# A minibinder against a CopG ribbon-helix-helix protein

A lone histidine sits among the phenylalanines, leucines and charged side chains of this site. The target is a ribbon-helix-helix protein CopG domain-containing protein, and its partner here is a 90-residue helical minibinder.

Target: MSSSFSLPKLLVAQIGALVASGHFSSRSDVVKEALRFFLEEKQHFRTAAAVELYRRGQATLTKGAEIASLRPEAFREILRDQGVVLPDTVEWESIG

Starting binder: SMPKALRKFLKKVLKVLLKQIKKGPTKRKKKVRKQAKKALKVLKKGDLERTLGMVVLILLDLIKLKEENADEGIDDLIILIVTGFIVLAN

Co-folded model of the target and the binder:
Amino acid sequence: MSSSFSLPKLLVAQIGALVASGHFSSRSDVVKEALRFFLEEKQHFRTAAAVELYRRGQATLTKGAEIASLRPEAFREILRDQGVVLPDTVEWESIG
Amino acid sequence: SMPKALRKFLKKVLKVLLKQIKKGPTKRKKKVRKQAKKALKVLKKGDLERTLGMVVLILLDLIKLKEENADEGIDDLIILIVTGFIVLAN
């Protein structure tokens, strides 16, 4: 495991050099690109975020599945496994 | 269950966020603090998967906050979080 102080300082300097060289327009752009690349590589993190967006009502089942790069059926299973209620399918019927 | 290293990292991130984003008139700073406090409560209950999702969303909000405020301290927070996730993923 690398040192957190060592790594962040070097990374900050490297980000500054990328901006100064003209490859990126700002530090924020470098960070956005690194985050995008990271999230594309790690489906687990995208899935965790998609589940939370669904819990908040900020993503539909279909949109959450898209964010997670999963079929809706697979995403529904993950929601169920994490104890998320799926109210749009059974809410009125479960009362009867 | 989640690795012990992930739990330690998420706790560190949330505590650093609450320390660094103490003040701010913007709605987004208030939102980030509120979400960090909520995420820490979820972490204390042991729900690492939910905490992970909440922290990823907070990271996205930090990027938007950076665009709104041009605060150099926010860059340092984003770098810390992203590098920590990369280390844990490898």

All structures and outcomes below are computed, and none has been verified by measurement.

The binder meets the target mainly through its third helix, which faces the target's His44, Ala49 and Glu52, and its fourth, which faces the target's Val31 and Phe38. Every substitution is in the binder, and each mutant is compared with its parent, the best design so far.

## Lysine 66 to arginine

With arginine at 66, predicted binding appears unaffected, and the parent stays. The lysine rests against the target's Ser28, which the arginine only grazes. Either long, positive side chain seems acceptable in this third-helix position.

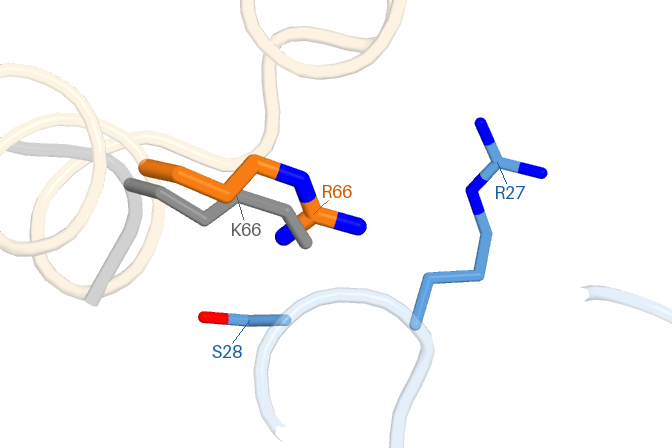
Lysine 66 to arginine near the target's Arg27 and Ser28, with the old side chain gray, the new one orange and target residues blue. Throughout, dashed lines are the polar contacts of just the one model drawn; the text goes by what most predictions agree on, which may be fewer bonds.

## Alanine 89 to phenylalanine

Predicted binding holds level with phenylalanine at 89, so it is not adopted. At the end of the fourth helix, the alanine touches the target's Phe38 and Lys42. The ring meets the target's Phe45 instead, apparently an even trade.

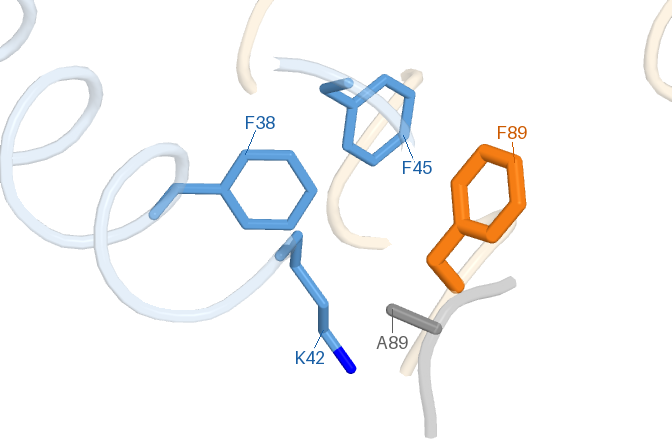
Alanine 89 to phenylalanine, with the target's Phe38, Lys42 and Phe45.

## Glutamate 49 to tryptophan, aspartate 75 to tyrosine

In the model, this pair appears to compromise binding. The binder's Glu49 hydrogen-bonds to the target's His44, while its Asp75 just brushes the target's Arg27. The mutant has no reliable placement, and either new ring could be responsible.

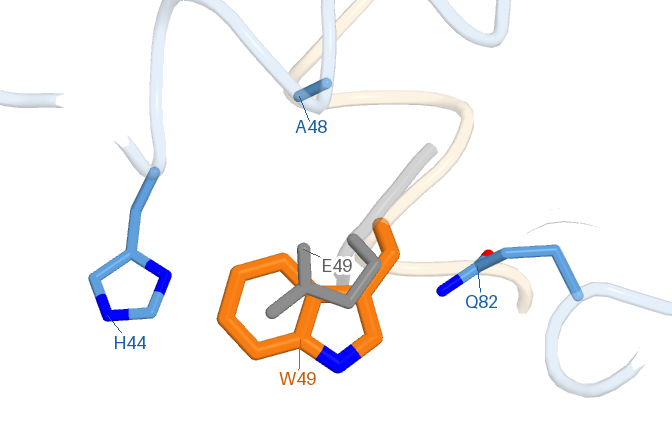
Glutamate 49 to tryptophan, with the target's His44, Ala48 and Gln82.

## Glutamate 49 to lysine, phenylalanine 85 to leucine

These substitutions are predicted to reduce affinity. The lysine gives up the hydrogen bond to the target's His44 and lies against its Gln82. The leucine still touches the target's Phe38 and Phe45. The lost bond is a plausible cause, but so is the smaller side chain at 85.

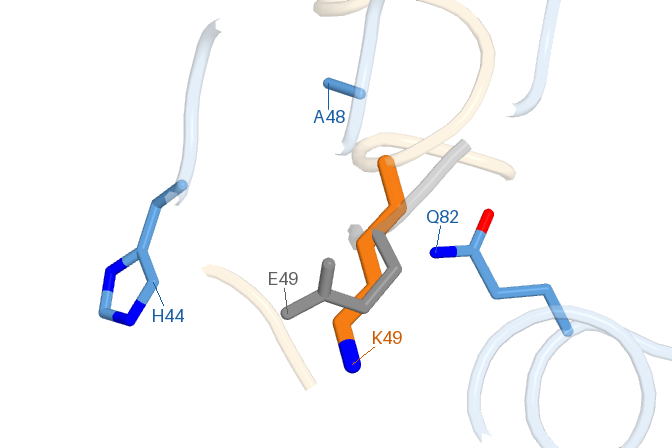
Glutamate 49 to lysine, with the target's His44, Ala48 and Gln82.

## Arginine 50 to methionine

With methionine at 50, the binder likely ranks far below its parent. The arginine forms a salt bridge with the target's Glu52, despite lying against the like-charged Arg55 of the target. Methionine is long but neutral, and no dependable pose emerges, suggesting that the charge pair matters.

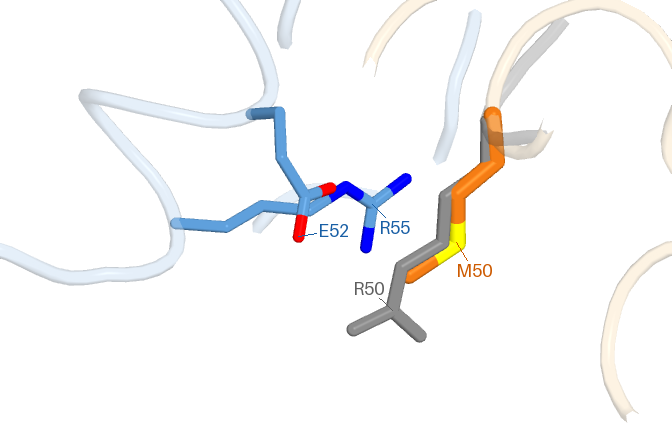
Arginine 50 to methionine laid onto the parent's pose, with the target's Glu52 and Arg55.

## Leucine 57 to arginine

The computed verdict on arginine at 57 is greatly weakened binding. The leucine nestles against the target's Ala49, Glu52 and Leu53, whereas the mutant cannot be placed with confidence. A long, charged side chain probably suits this mostly nonpolar patch poorly.

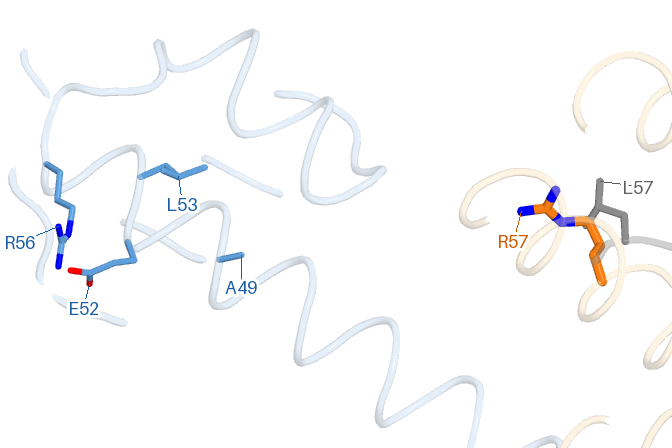
Leucine 57 to arginine, with the target's Ala49, Glu52, Leu53 and Arg56.

## Valine 56 to tyrosine, phenylalanine 85 to tyrosine

With both tyrosines present, predicted binding appears diminished. The parent's Val56 sits against the target's Ala49, and its Phe85 against the target's Phe38 and Phe45. The mutant's pose is uncertain; extra bulk at 56 or a hydroxyl at 85 might be to blame.

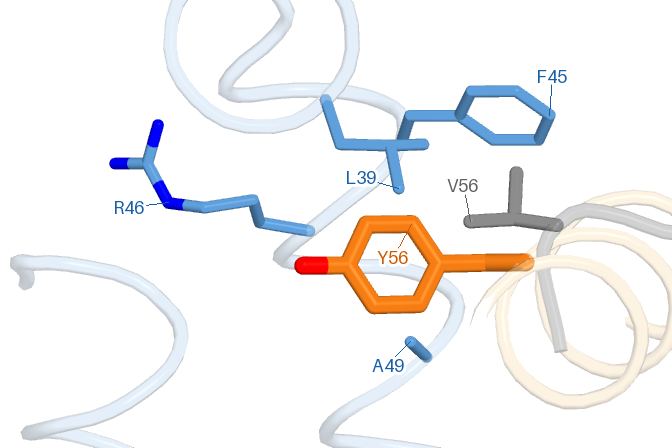
Valine 56 to tyrosine, with the target's Leu39, Phe45, Arg46 and Ala49.

## Leucine 57 to phenylalanine

Predicted binding moves sharply downward with phenylalanine at 57, and no trustworthy pose remains. The ring is hydrophobic like leucine, so the patch around the target's Ala49 and Leu53 seems to select for shape as well.

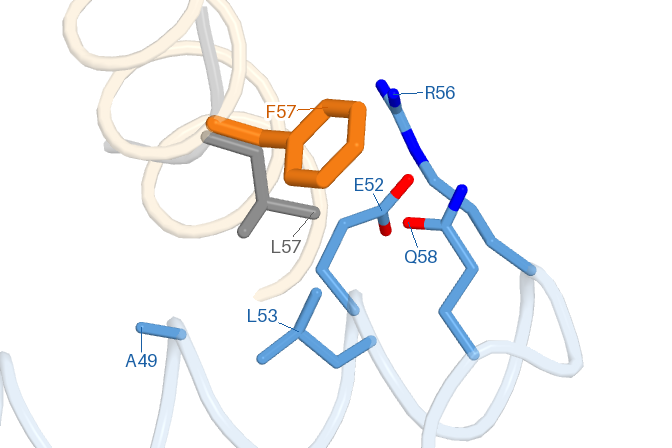
Leucine 57 to phenylalanine, with the target's Ala49, Glu52, Leu53 and Arg56.

## Leucine 52 to phenylalanine

In the model, phenylalanine at 52 appears to compromise binding severely. The leucine fits against the target's His44, Phe45 and Ala48. The mutant finds no convincing placement, perhaps because a rigid ring cannot fit that space.

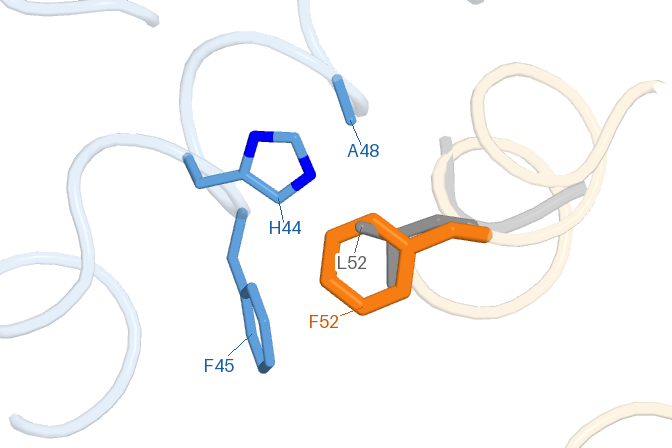
Leucine 52 to phenylalanine, with the target's His44, Phe45 and Ala48.

## Arginine 50 to valine, glutamate 67 to leucine

This pair is predicted to reduce affinity greatly. It removes the third helix's salt bridges, from Arg50 to the target's Glu52 and from Glu67 to the target's Lys32, and leaves the pose unresolved. Replacing Arg50 alone was already costly, so the contribution of Glu67 remains unknown.

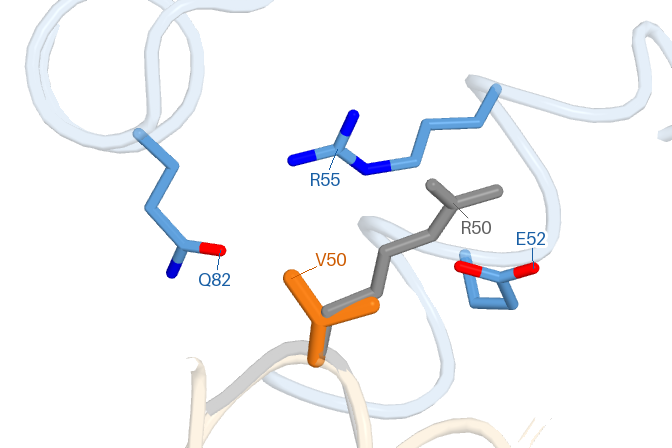
Arginine 50 to valine laid onto the parent's pose, with the target's Glu52, Arg55 and Gln82.

## Leucine 80 to tyrosine, alanine 89 to serine

With these substitutions, the binder likely ranks far above its parent, and both are carried forward. The leucine had no lasting target contact, but the tyrosine reaches Phe5 in the target's N-terminal loop. The serine trades alanine's packing on the target's Phe38 and Lys42 for a hydrogen bond to Lys42 and contact with Phe45.

The binder's Asp75 also settles against the target's Val31, and its Asp76 against the target's Phe5 and Leu7. The fourth helix seems better seated, though neither substitution can be credited alone.

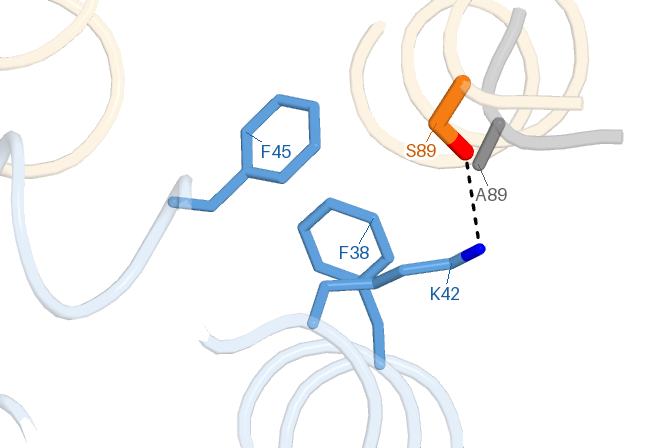
Alanine 89 to serine, with the target's Phe38, Lys42 and Phe45.

## Isoleucine 79 to leucine

The computed verdict on leucine at 79 is improved binding, and this mutant becomes the parent. Leucine keeps the isoleucine's contacts with the target's Leu7, Ile15 and Val31 but loses Leu11. The contacts do not explain the gain, although leucine generally favors a helix more than isoleucine does.

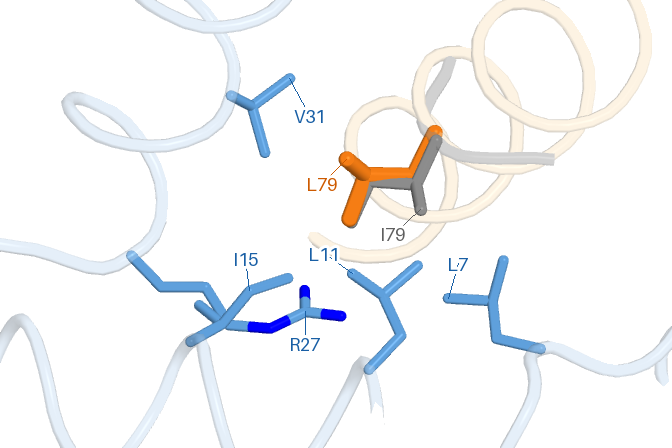
Isoleucine 79 to leucine, with the target's Leu7, Leu11, Ile15 and Val31.

## Leucine 57 to methionine, leucine 60 to alanine

With this pair present, predicted binding appears diminished. Methionine retains the leucine's partners and also reaches the target's Arg56, while alanine loses a faint touch on the target's Leu35 and Leu39. A floppier side chain at 57 or a gap at 60 could account for the decline.

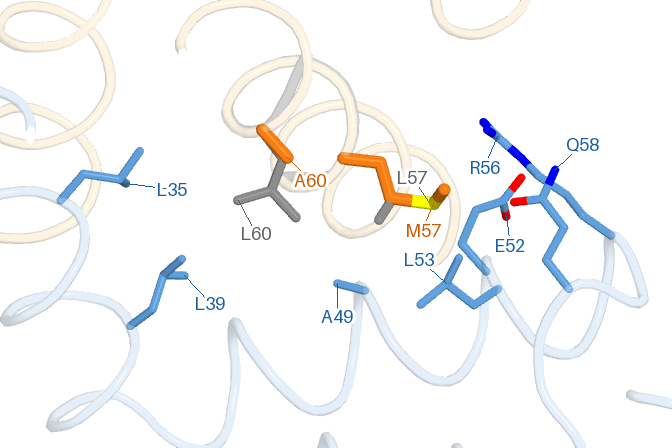
Leucine 57 to methionine and leucine 60 to alanine, with the target's Leu35, Leu39, Ala49, Leu53 and Arg56.

## Leucine 57 to tryptophan, aspartate 75 to serine

Predicted binding falls steeply with these substitutions, and the pose becomes unreliable. Tryptophan probably crowds the target's Ala49 and Leu53, echoing the phenylalanine mutant. However, the aspartate that lay against the target's Val31 is also gone, so the causes cannot be separated.

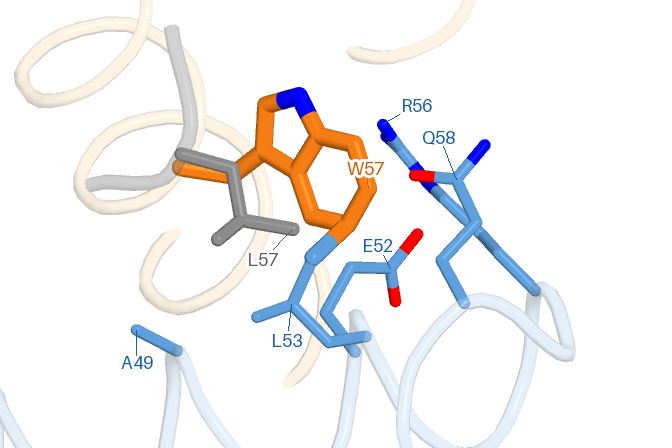
Leucine 57 to tryptophan, with the target's Ala49, Glu52, Leu53 and Arg56.

## Glycine 53 to methionine

In the model, methionine at 53 appears to damage binding badly, leaving no credible pose. The glycine only skims the target's Ala48, Ala49 and Glu52. Its lack of a side chain may be what lets the helices approach closely.

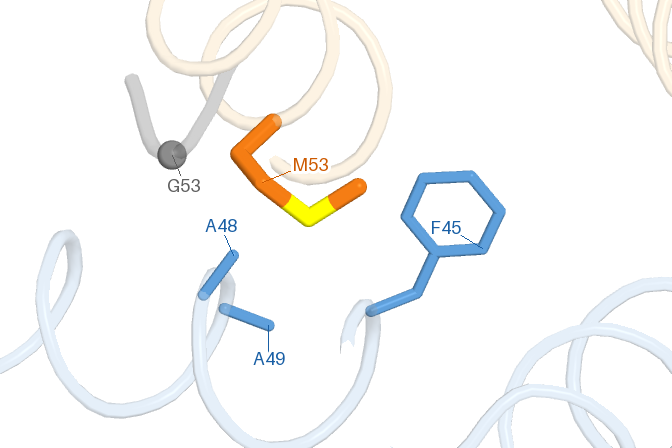
Glycine 53 to methionine, with the target's Phe45, Ala48 and Ala49.

## Isoleucine 86 to methionine

Methionine at 86 is predicted to enhance affinity and joins the parent. Isoleucine touches the target's Phe38; the longer, flexible methionine spans both Phe38 and Lys42. The binder's Val82 and Ser89 also gain packing against the target's Leu35 and Lys42, respectively, suggesting a snugger fourth helix.

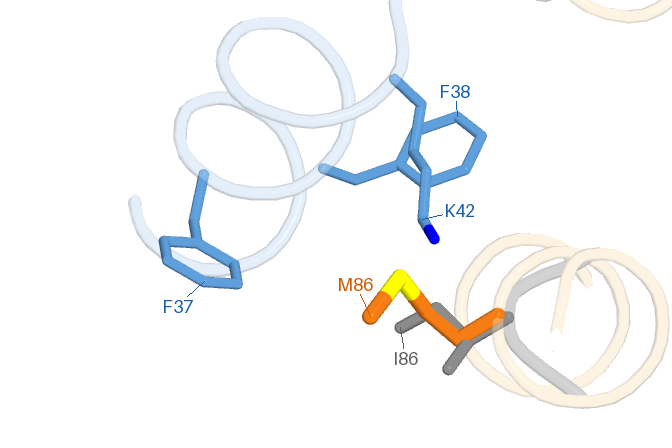
Isoleucine 86 to methionine, with the target's Phe37, Phe38 and Lys42.

## Arginine 50 to tyrosine

With tyrosine at 50, the binder likely ranks far below its parent. The ring lies against the target's Glu52 and Arg55, and some packing is gained elsewhere, but the salt bridge disappears. As with methionine and valine, a neutral side chain seems unable to replace the charge.

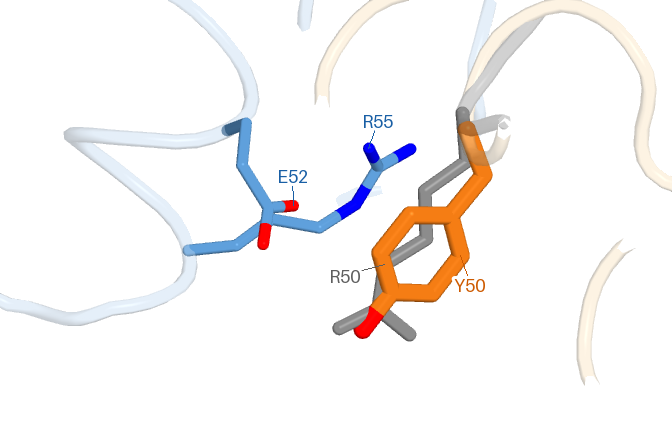
Arginine 50 to tyrosine, with the target's Glu52 and Arg55.

## Leucine 79 to tryptophan, phenylalanine 85 to leucine

The computed verdict on this pair is greatly weakened binding. Tryptophan adds the target's Leu11, Val30 and Ala34 to the old contacts, and Leu85 keeps the phenylalanine's partners. Yet the binder's Lys66 loses a hydrogen bond to the target's Ser28, and its Val82 leaves the target's Leu35. The large ring may wedge the surfaces apart, though Leu85 could contribute.

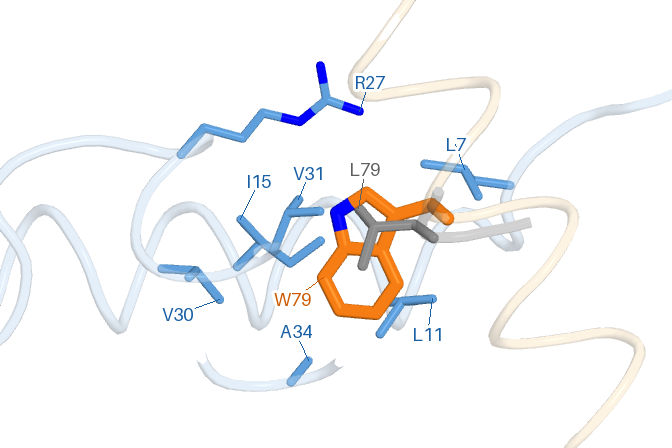
Leucine 79 to tryptophan, with the target's Leu7, Leu11, Ile15, Val30, Val31 and Ala34.

## Glycine 53 to valine, tyrosine 80 to leucine

With both substitutions present, predicted binding appears much diminished. Valine presses on the target's Leu39, Ala48 and Ala49, and the binder shifts. Position 80 loses the target's Phe5, while the binder's first helix lets go of the target's Ser4 and Phe5. Crowding at 53 and the missing ring are both plausible causes.

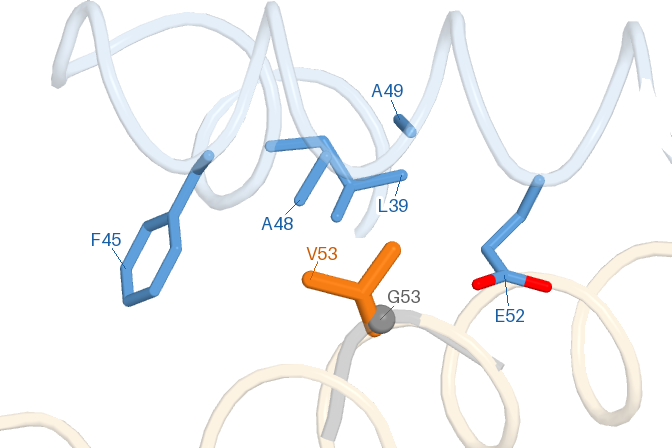
Glycine 53 to valine, with the old binder laid onto the new pose beside the target's Leu39, Ala48 and Ala49.

## What this target wants from a binder

The best design carries isoleucine 79 to leucine, leucine 80 to tyrosine, isoleucine 86 to methionine and alanine 89 to serine. It has a confidently modelled interface and is predicted to bind far better than the starting binder.

Final binder: SMPKALRKFLKKVLKVLLKQIKKGPTKRKKKVRKQAKKALKVLKKGDLERTLGMVVLILLDLIKLKEENADEGIDDLILYIVTGFMVLSN

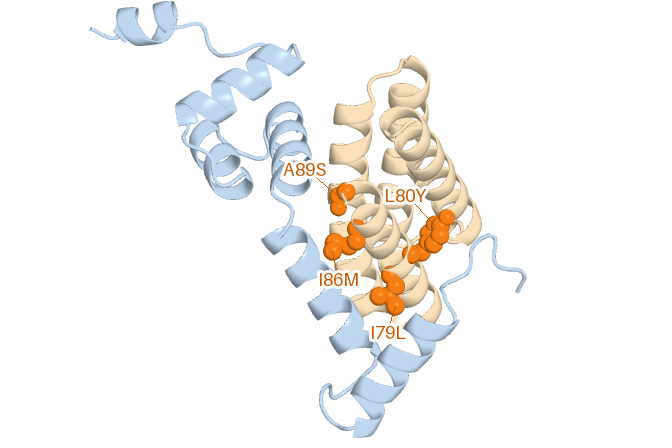
The final complex, with the target pale blue, the binder pale orange and side chains that differ from the start as orange spheres.

On the binder's third helix, the predictions favor arginine at 50 to pair with the target's Glu52, leucines at 52 and 57, and glycine at 53. Glutamate at 49, bonding to the target's His44, and valine at 56 also seem worth keeping, though they were changed only in pairs. Position 66 accepts lysine or arginine.

On the fourth helix, they favor leucine at 79 against the target's Leu7, Ile15 and Val31, and methionine at 86 across its Phe38 and Lys42. Tyrosine at 80, on the target's Phe5, and serine at 89, bonding to its Lys42, are supported as a pair. Phenylalanine at 85 is the cautious choice.

The predictions argue against neutral residues at 50, charge at 57, added bulk at 52, 53 or 57, and possibly a large ring at 79.